The starting design is an antibody Fv, a pair of heavy and light variable domains, and it has no reliably defined position on its target, a BrnT family toxin from Xanthobacter. All structures and binding effects here are predictions from computer-built interfaces, not measurements.

Target: MGETDDLEWDDGKDAANRVKHGLPLSIAGRLFDGRPRLDRQSIKPPQTELRFETFAAIGEDVLLYIWTWRRGKRRAISLRMAKRSERRAYQEAIGGS

Starting design: VH: QVQLQESGPGLVKPSETLSLTCTVSGFSDDWLIIHWVRQAPGKGLEWLGVIIINGPTQYNTPFTSRLTISVDTSKNQFSLKLSSVTAADTAVYYCARFIAGALKHWGQGTLVTVSS VL: EIVLTQSPDFQSVTPKEKVTITCRASQSVDNDLHWYQQKPDQSPKLLIKHASLLLSGIPSRFSGSGSGTDFTLTINSLEAEDAATYYCQQSESTPWTFGQGTKLEIK

Modelled complex:
């Protein structure tokens, strides 16, 4: 299990995320550094635990971070590129008038 | 800025082993994902395989018996070895970094000619 | 493995015209389809990722569309520097594969 002061993750999920998306779960903490973000509760699929979705940009890439609370820290589940519709929703949420 | 540079011998004899190095600079993270791609003269691009630092290595099916991809993390150097080469292995060889879903950073490539 | 078929193989075009290049996958790749530009004696340069996401520094005349099996790269008002070979590439499943390439020349 990997961790920082504010984030933890499963090493197996981290490896799978790097293989699938080219992103380590460890950088998910950067989405919470004060940059514009969209937070919402995940509704897909039904889970035994509450999951959350955070959208934020790193450089030109809008990322989607899926996580849950564990012992006062965010536990990273997955980190990927936002899909086109998700990117539009993010941009509307942060750049709306 | 991330930069990749391939290096190795330009000429390899048939049946010998082709050995290449990709040096990555401009950052120092321990989660690099490097793919190798080649291009025969006048032909298209062919994916060879991938290595993830502290993660799995995968090879394209025709190459599983001949190809080894490895990394020396102390030097940020990625290596490709292709054994038992023939003229069909003559190509420009590229290393490329996979990040955020695509091969964003490419080396300039190195031509390897297989000839006696 | 997933075969990507581009069309056309070659096209001679006049500056300022609209150019359309297609890429068809032998099975669905969702939106895991990327476009590269390669000029003579240069490495490939990523233009568009995930079918439609234009990379920073790439001129806005380039665009991509599609999902599943049918994808399009469009150059809206071609410039002389766009003469190159264009490749699509899928990252949906290993082995990763490229289209055979589309060479554009300027008349």
């Amino acid at each position: 299990m990997g961790e920082t002061d504010d984030l933890e993750w499963d090493d197996g999920k981290d490896a799978a995320n790097r293989v699938k998306h080219g992103l380590p779960l460890s950088i998910a903490g950067r989405l919470f550094d004060g940059r514009p973000r969209l937070d919402r509760q995940s509704i897909k699929p039904p889970q035994t635990e509450l999951r959350f979705e955070t959208f934020a940009a790193i450089g030109e890439d809008v990322l989607l971070y899926i996580w849950t609370w564990r012992r006062g820290k965010r536990r990273a589940i997955s980190l990927r590129m936002a899909k086109r519709s998700e990117r539009r929703a993010y941009q509307e949420a942060i750049g709306g008038s | 800025q991330v930069q990749l540079q391939e290096s190795g011998p330009g000429l390899v004899k048939p049946s010998e082993t082709l050995s290449l190095t990709c040096t990555v600079s401009g950052f120092s993270d321990d989660w690099l994902i490097i793919h190798w791609v080649r291009q025969a003269p006048g032909k298209g691009l062919e994916w060879l395989g991938v290595i993830i630092i502290n993660g799995p290595t995968q090879y394209n099916t025709p190459f599983t018996s001949r190809l080894t991809i490895s990394v020396d993390t102390s030097k940020n150097q990625f290596s490709l070895k292709l054994s038992s080469v023939t003229a069909a292995d003559t190509a420009v060889y590229y290393c490329a970094r996979f990040i955020a879903g695509a091969l964003k950073h490419w080396g300039q490539g190195t031509l390897v000619t297989v000839s006696s | 493995e997933i075969v990507l078929t581009q069309s056309p193989d070659f096209q001679s075009v006049t500056p300022k015209e609209k150019v359309t290049i297609t890429c068809r996958a032998s099975q669905s790749v969702d939106n895991d389809l990327h476009w590269y530009q390669q000029k003579p004696d240069q490495s490939p340069k990523l233009l568009i990722k995930h079918a439609s996401l234009l990379l920073s520094g790439i001129p806005s005349r380039f665009s991509g569309s599609g999902s599943g099996t049918d994808f399009t790269l469009t150059i809206n008002s071609l410039e002389a520097e766009d003469a190159a070979t264009y490749y699509c590439q899928q990252s949906e499943s290993t082995p990763w594969t490229f289209g055979q390439g589309t060479k554009l020349e300027i008349k």

Residues are numbered sequentially along each chain, and the antibody's are marked heavy or light. Each mutant is made from the best design so far, called the parent, and compared with it.

Problem: What happens with isoleucine in place of heavy Trp31, in CDR-H1?

Solution: The result is a predicted loss. A broad aromatic ring gives way to a smaller, branched side chain, but neither design has a dependable pose, so no particular contact can be blamed.

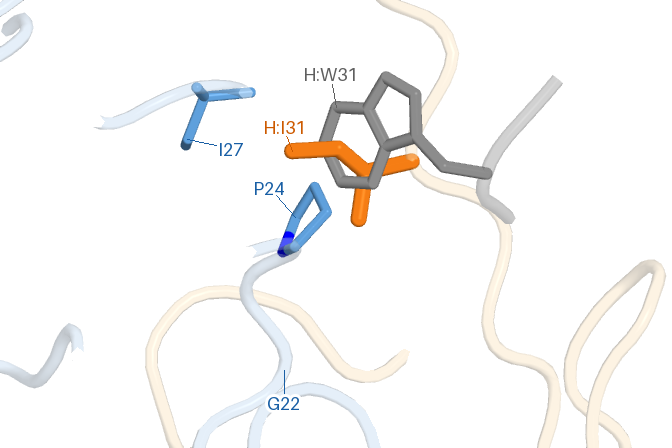
Isoleucine in place of heavy Trp31 near target Gly22, Pro24 and Ile27, with the old binder laid onto the new pose, the old side chain gray, the new one orange and target residues blue. These views use one predicted model apiece and draw its polar contacts as dashes; a bond that most other predictions lack is treated as absent in the text.

Problem: How does serine in place of light Asp32, in CDR-L1, fare?

Solution: Predicted binding is about the same, and the parent stays. The edit removes a negative charge while keeping the position small and polar. The antibody's placement remains uncertain.

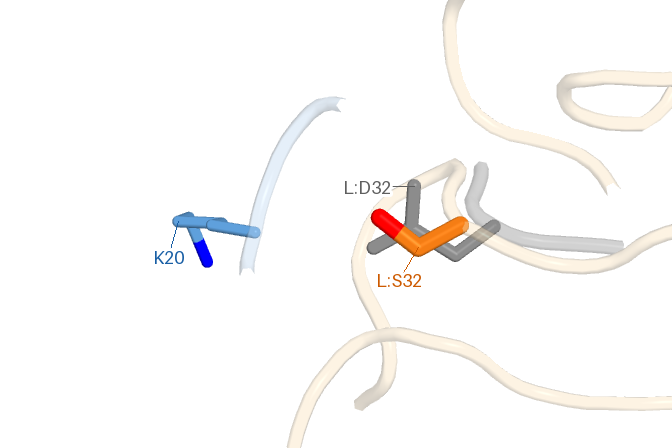
Serine in place of light Asp32, with target Lys20.

Problem: What follows from serine in place of heavy Phe98, in CDR-H3?

Solution: A loss is predicted. Serine offers a small hydroxyl group where there was a large hydrophobic ring. The ring may be useful for packing, though these poses are too uncertain to show against what.

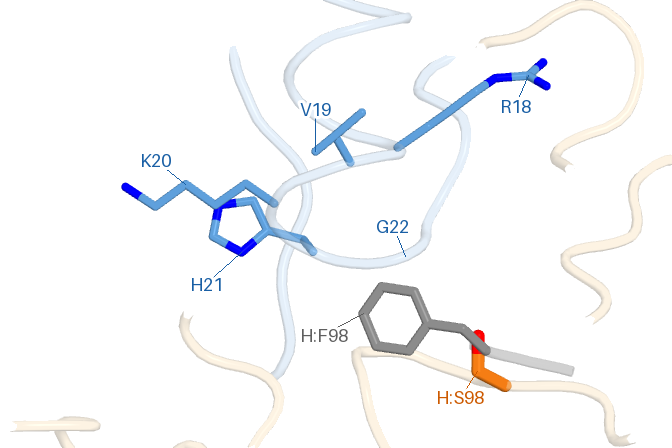
Serine in place of heavy Phe98, with the target stretch from Arg18 to Gly22.

Problem: What about threonine in place of light Ser56, in CDR-L2?

Solution: The prediction is essentially unchanged, so the edit is left behind. Threonine keeps the hydroxyl and adds a methyl group, a modest change that leaves the pose unresolved.

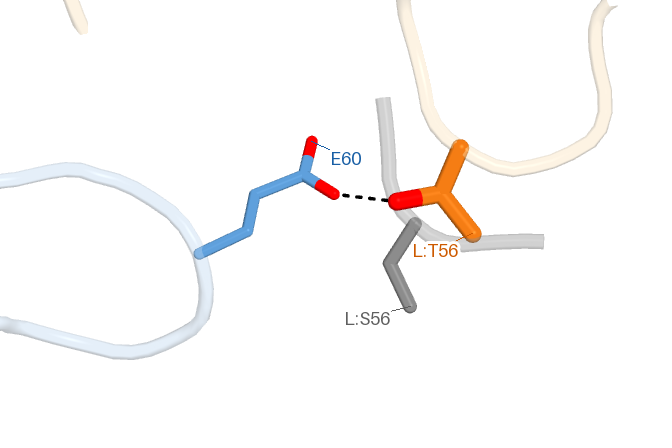
Threonine in place of light Ser56, with target Glu60.

Problem: What does tyrosine in place of heavy Asn54, in CDR-H2, do?

Solution: It brings a predicted loss. A compact amide becomes a bulky aromatic group, but without a trustworthy pose the cause stays open.

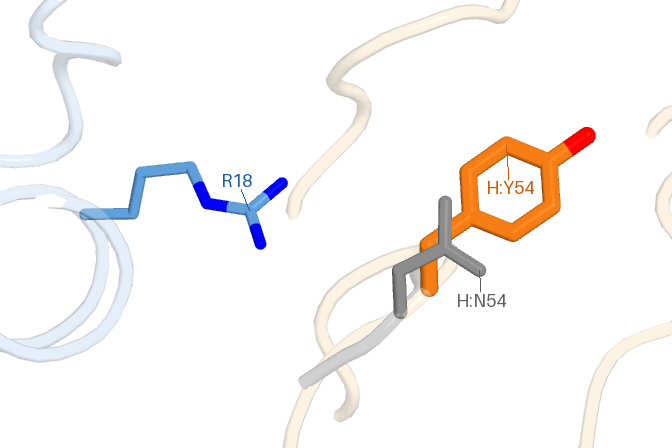
Tyrosine in place of heavy Asn54, with target Arg18.

Problem: How does leucine in place of heavy Phe98 compare with the parent?

Solution: This mutant shows a predicted loss. Leucine is hydrophobic where serine is polar, yet both fall short, which suggests that the size or flat shape of phenylalanine matters. There are no reliable contacts to confirm this.

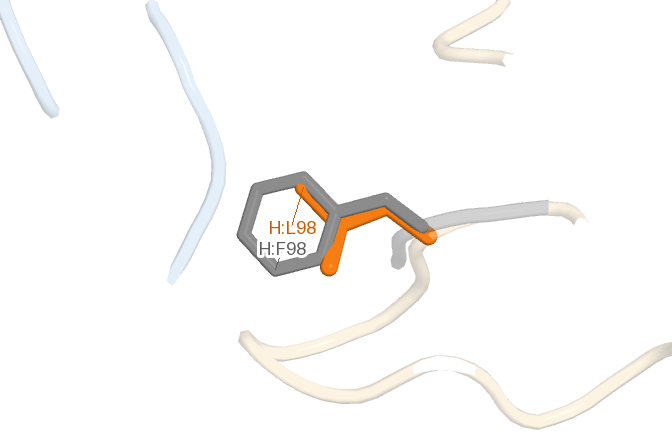
Leucine in place of heavy Phe98, with the old binder laid onto the new pose and no target residue close enough to draw.

Problem: What comes of glutamate in place of heavy Ala100, in CDR-H3?

Solution: The prediction is a loss. Glutamate adds both length and negative charge at a small nonpolar position, and the uncertain placement cannot tell us which is responsible.

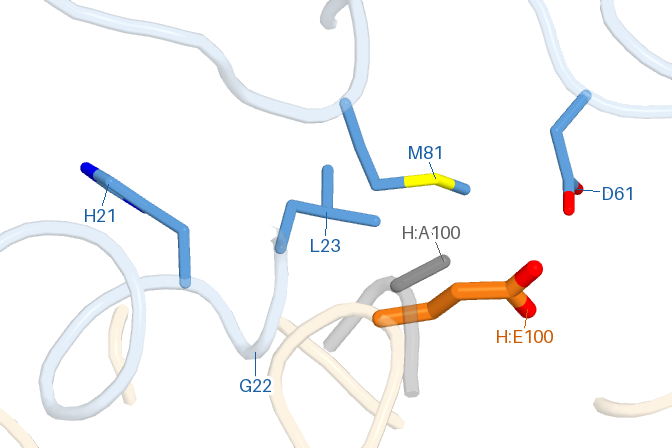
Glutamate in place of heavy Ala100, with target His21, Gly22, Leu23, Asp61 and Met81.

Problem: What is the effect of aspartate in place of light His50, in CDR-L2?

Solution: A predicted loss leaves the starting design as the parent. The edit trades an imidazole ring for a short acid. Neither version sits clearly enough on the target for contacts to explain the difference.

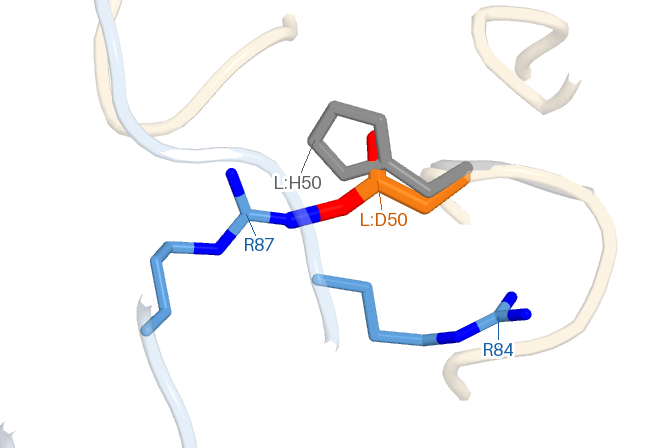
Aspartate in place of light His50 near target Arg84 and Arg87, with the old binder laid onto the new pose.

Problem: What happens with glutamate in place of light Asn31, in CDR-L1?

Solution: The predicted gain is large, and this mutant becomes the parent. Where the asparagine version had no settled placement, light Glu31 lies against target Lys83 and hydrogen bonds to the backbone of target Arg84. Glutamate reaches farther than asparagine, and its carboxylate is a good hydrogen bond acceptor. That reach, with a charge suited to this basic stretch, plausibly helps anchor the light chain.

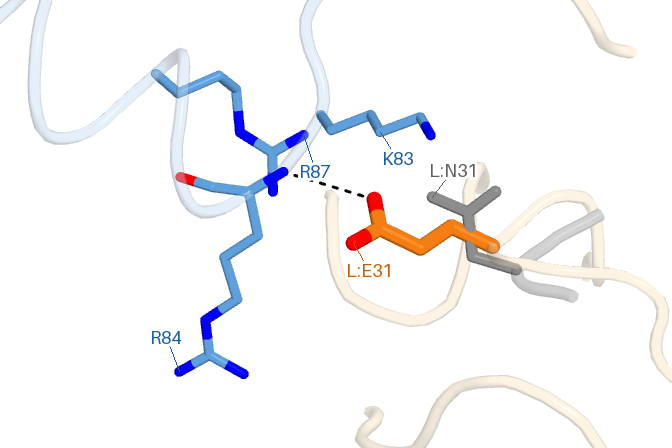
Glutamate in place of light Asn31, with target Lys83, Arg84 and Arg87.

Problem: How does valine in place of heavy Pro56, in CDR-H2, fare?

Solution: It gives a predicted gain and is carried forward. Proline rests against target Val19, whereas valine only grazes target Ala15, and the neighbours rearrange along this helix. Heavy Ile52 shifts from target Val19 to Ala15, heavy Gln58 takes up contact with target Val19, and the backbone of heavy Ile53 loses its hydrogen bond to target Arg18. Light Ser52 also switches its hydrogen bond from target Arg87 to Arg84. Removing proline's backbone constraint may let the loop settle better, since valine's own contact explains little.

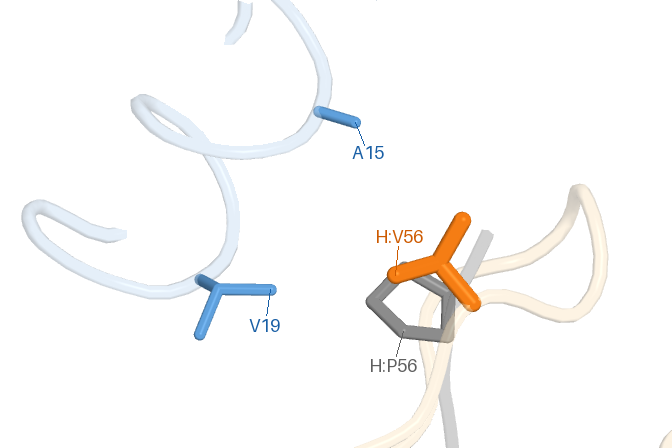
Valine in place of heavy Pro56, with target Ala15 and Val19.

Problem: What does glutamine in place of heavy Phe98 do?

Solution: A large loss is predicted. The parent's ring lies across target Lys20, His21 and Gly22, where a helix runs into a loop, and glutamine keeps only the glycine contact. The backbone hydrogen bond between heavy Gly101 and target His21 disappears, as does the bond from light Ser52 to target Arg84. New packing of heavy Ala100 against target Leu23 does not compensate. The ring probably both covers this surface and holds CDR-H3 in position.

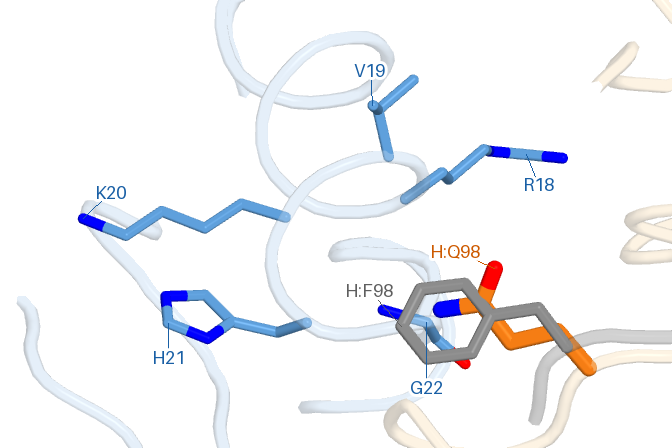
Glutamine in place of heavy Phe98, with the target stretch from Arg18 to Gly22.

Problem: What follows from glutamate in place of light Ser52, in CDR-L2?

Solution: A predicted gain makes this mutant the new parent. Serine offers a hydrogen bond to target Arg84, while glutamate packs against that arginine and forms salt bridges with both it and target Arg87. The arginines lie about a helical turn apart, so a long acidic side chain appears well suited to engaging them together.

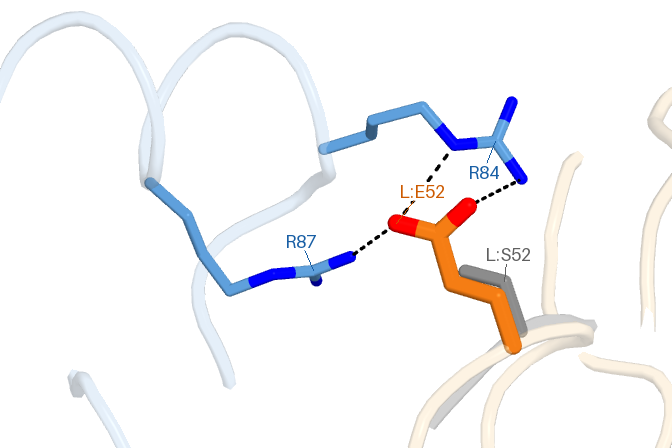
Glutamate in place of light Ser52, with target Arg84 and Arg87.

Problem: What about tyrosine in place of light Glu31?

Solution: The mutant suffers a large predicted loss. In this parent, glutamate lies against target Lys83 and Arg84 and hydrogen bonds to the arginine's backbone. Tyrosine retains only the lysine contact, and the backbone of light Gly66 also loses its hydrogen bond to target Arg84. Since asparagine and tyrosine both do much worse than glutamate, a polar group alone seems insufficient, and charge and geometry probably count.

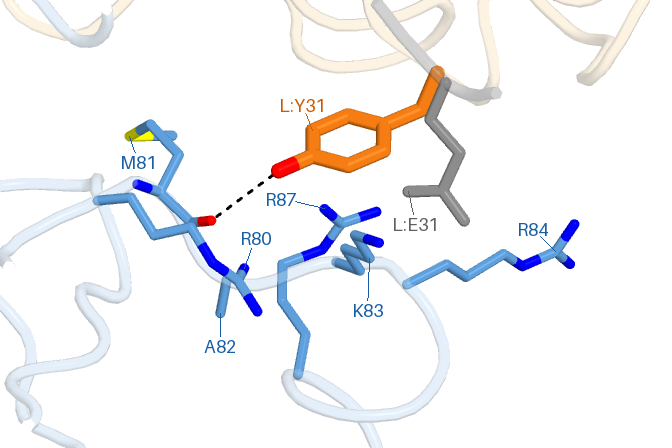
Tyrosine in place of light Glu31, with target residues Arg80 to Arg84 and Arg87.

Problem: How does leucine in place of heavy Gly101, in CDR-H3, compare with the parent?

Solution: It produces a large predicted loss. The backbone hydrogen bond with target His21 survives, and leucine adds packing against target Met81. Light His50, however, gives up its own contact with that methionine and gains a hydrogen bond to target Arg87. Leucine may displace the histidine or strain a loop shape that suits glycine, but the contacts alone do not explain so large an effect.

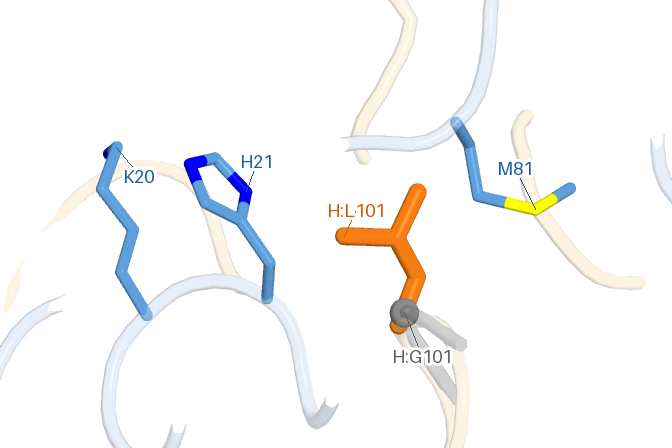
Leucine in place of heavy Gly101, with target Lys20, His21 and Met81.

Problem: What comes of tryptophan in place of heavy Ala100?

Solution: The outcome is a predicted loss. Alanine touches target Met81, and its backbone hydrogen bonds to that of target Gly22. Tryptophan gives up both to lie against target Leu23, Ile27, Ile58, Asp61 and Leu63. This broader, mostly hydrophobic contact apparently cannot replace the close backbone fit. Together with the glutamate mutant, it suggests that the position suits a small residue.

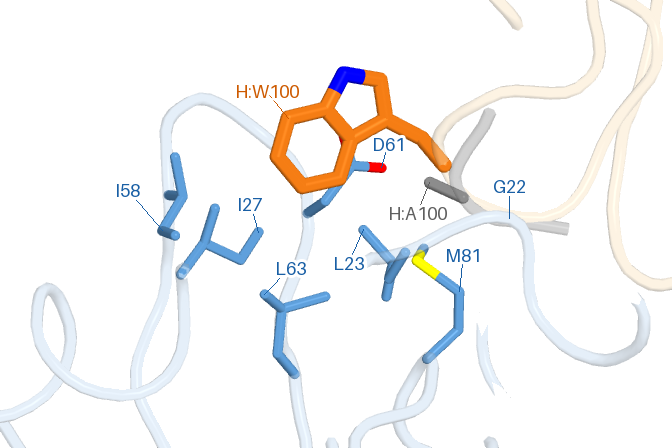
Tryptophan in place of heavy Ala100, with target Gly22, Leu23, Ile27, Ile58, Asp61, Leu63 and Met81.

Problem: What is the effect of aspartate in place of heavy Phe98?

Solution: The predicted loss is large. Packing across target Lys20, His21 and Gly22 gives way to glancing contact with target Arg18 and Gly22, and heavy Gly101 loses its backbone bond to target His21. Elsewhere, heavy Trp31 meets target Ile27, heavy Ala100 meets target Leu23, and light Glu31 gains a salt bridge with target Arg87, without making up the difference. Serine, leucine, glutamine and aspartate all trail phenylalanine, pointing to a preference for its aromatic ring.

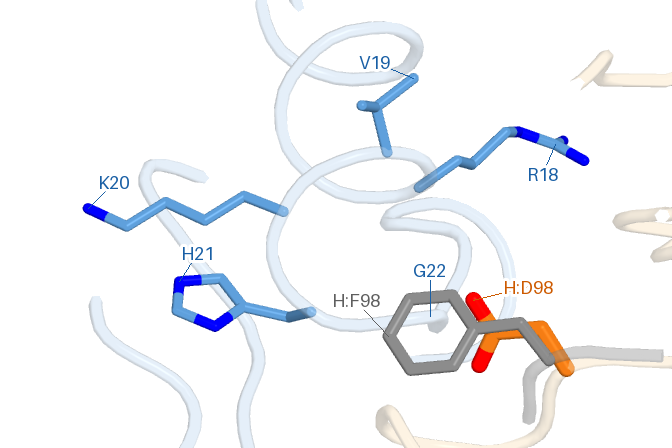
Aspartate in place of heavy Phe98, with the target stretch from Arg18 to Gly22.

Problem: What happens with asparagine in place of light Lys49, in the framework?

Solution: A loss is predicted. Lysine forms a salt bridge with target Asp61, whereas the shorter, neutral asparagine merely brushes target Met81. Heavy Lys104 picks up a salt bridge with the same aspartate, but it seems an incomplete substitute for the original pairing.

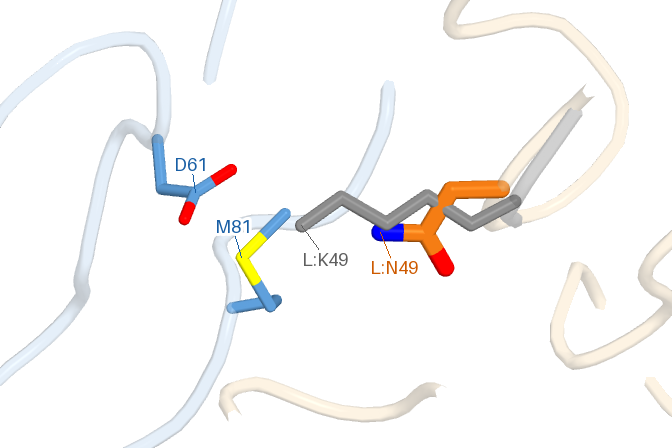
Asparagine in place of light Lys49, with target Asp61 and Met81.

Problem: How does arginine in place of heavy Asp30, in CDR-H1, fare?

Solution: It comes out as a predicted loss, and the parent stays. Aspartate makes only faint contact with target Arg18, and arginine finds no consistent partner on the target. Reversing the charge near that target arginine may turn a longer-range attraction into repulsion, though direct contacts offer little evidence.

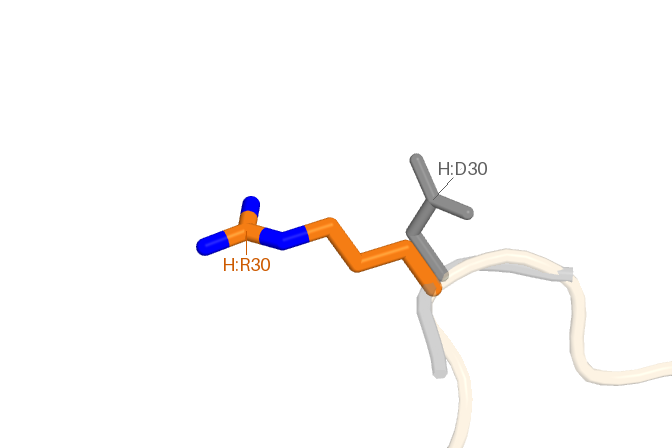
Arginine in place of heavy Asp30, with no target residue close enough to draw.

The best design in the series carries glutamate in place of light Asn31, valine in place of heavy Pro56 and glutamate in place of light Ser52. It shows a large predicted gain over the start, and its interface is modelled with confidence.

Final design: VH: QVQLQESGPGLVKPSETLSLTCTVSGFSDDWLIIHWVRQAPGKGLEWLGVIIINGVTQYNTPFTSRLTISVDTSKNQFSLKLSSVTAADTAVYYCARFIAGALKHWGQGTLVTVSS VL: EIVLTQSPDFQSVTPKEKVTITCRASQSVDEDLHWYQQKPDQSPKLLIKHAELLLSGIPSRFSGSGSGTDFTLTINSLEAEDAATYYCQQSESTPWTFGQGTKLEIK

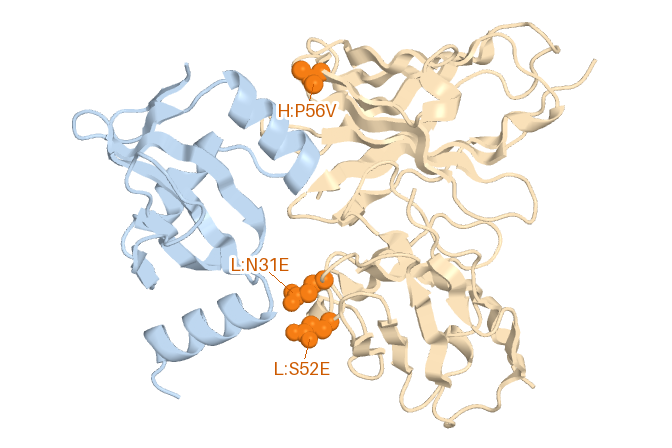
The whole final complex, with the target pale blue, the binder pale orange and the side chains that differ from the start as orange spheres.

Against this target, the predictions favor acidic light-chain residues facing the basic patch of Lys83, Arg84 and Arg87. Glutamate is preferred at light 31, where it reaches the backbone of target Arg84, and at light 52, where it pairs with both arginines. Around them, light Asp30 pairs with target Lys83, light Leu53 rests on target Arg87, and the light Gly66 backbone bonds to target Arg84. Charge matching is local, since target Asp61 is best served by keeping the positive light Lys49.

On the heavy chain, the predictions favor a close fit to the target helix and loop from Ala15 to Pro24. Heavy Phe98 supplies the aromatic surface, while the small heavy Ala100 and Gly101 bond backbone to backbone with target Gly22 and His21 and leave room for light His50 against target Met81. Heavy Trp31, Ile33 and Ile52 add hydrophobic packing, and valine is preferred to proline at heavy 56. The changes to avoid, by these predictions, are removing the rings at heavy 31, heavy 98 or light 50, adding bulk at heavy 54, 100 or 101, reversing the charge at heavy 30, and giving up the charged side chains at light 31 or 49.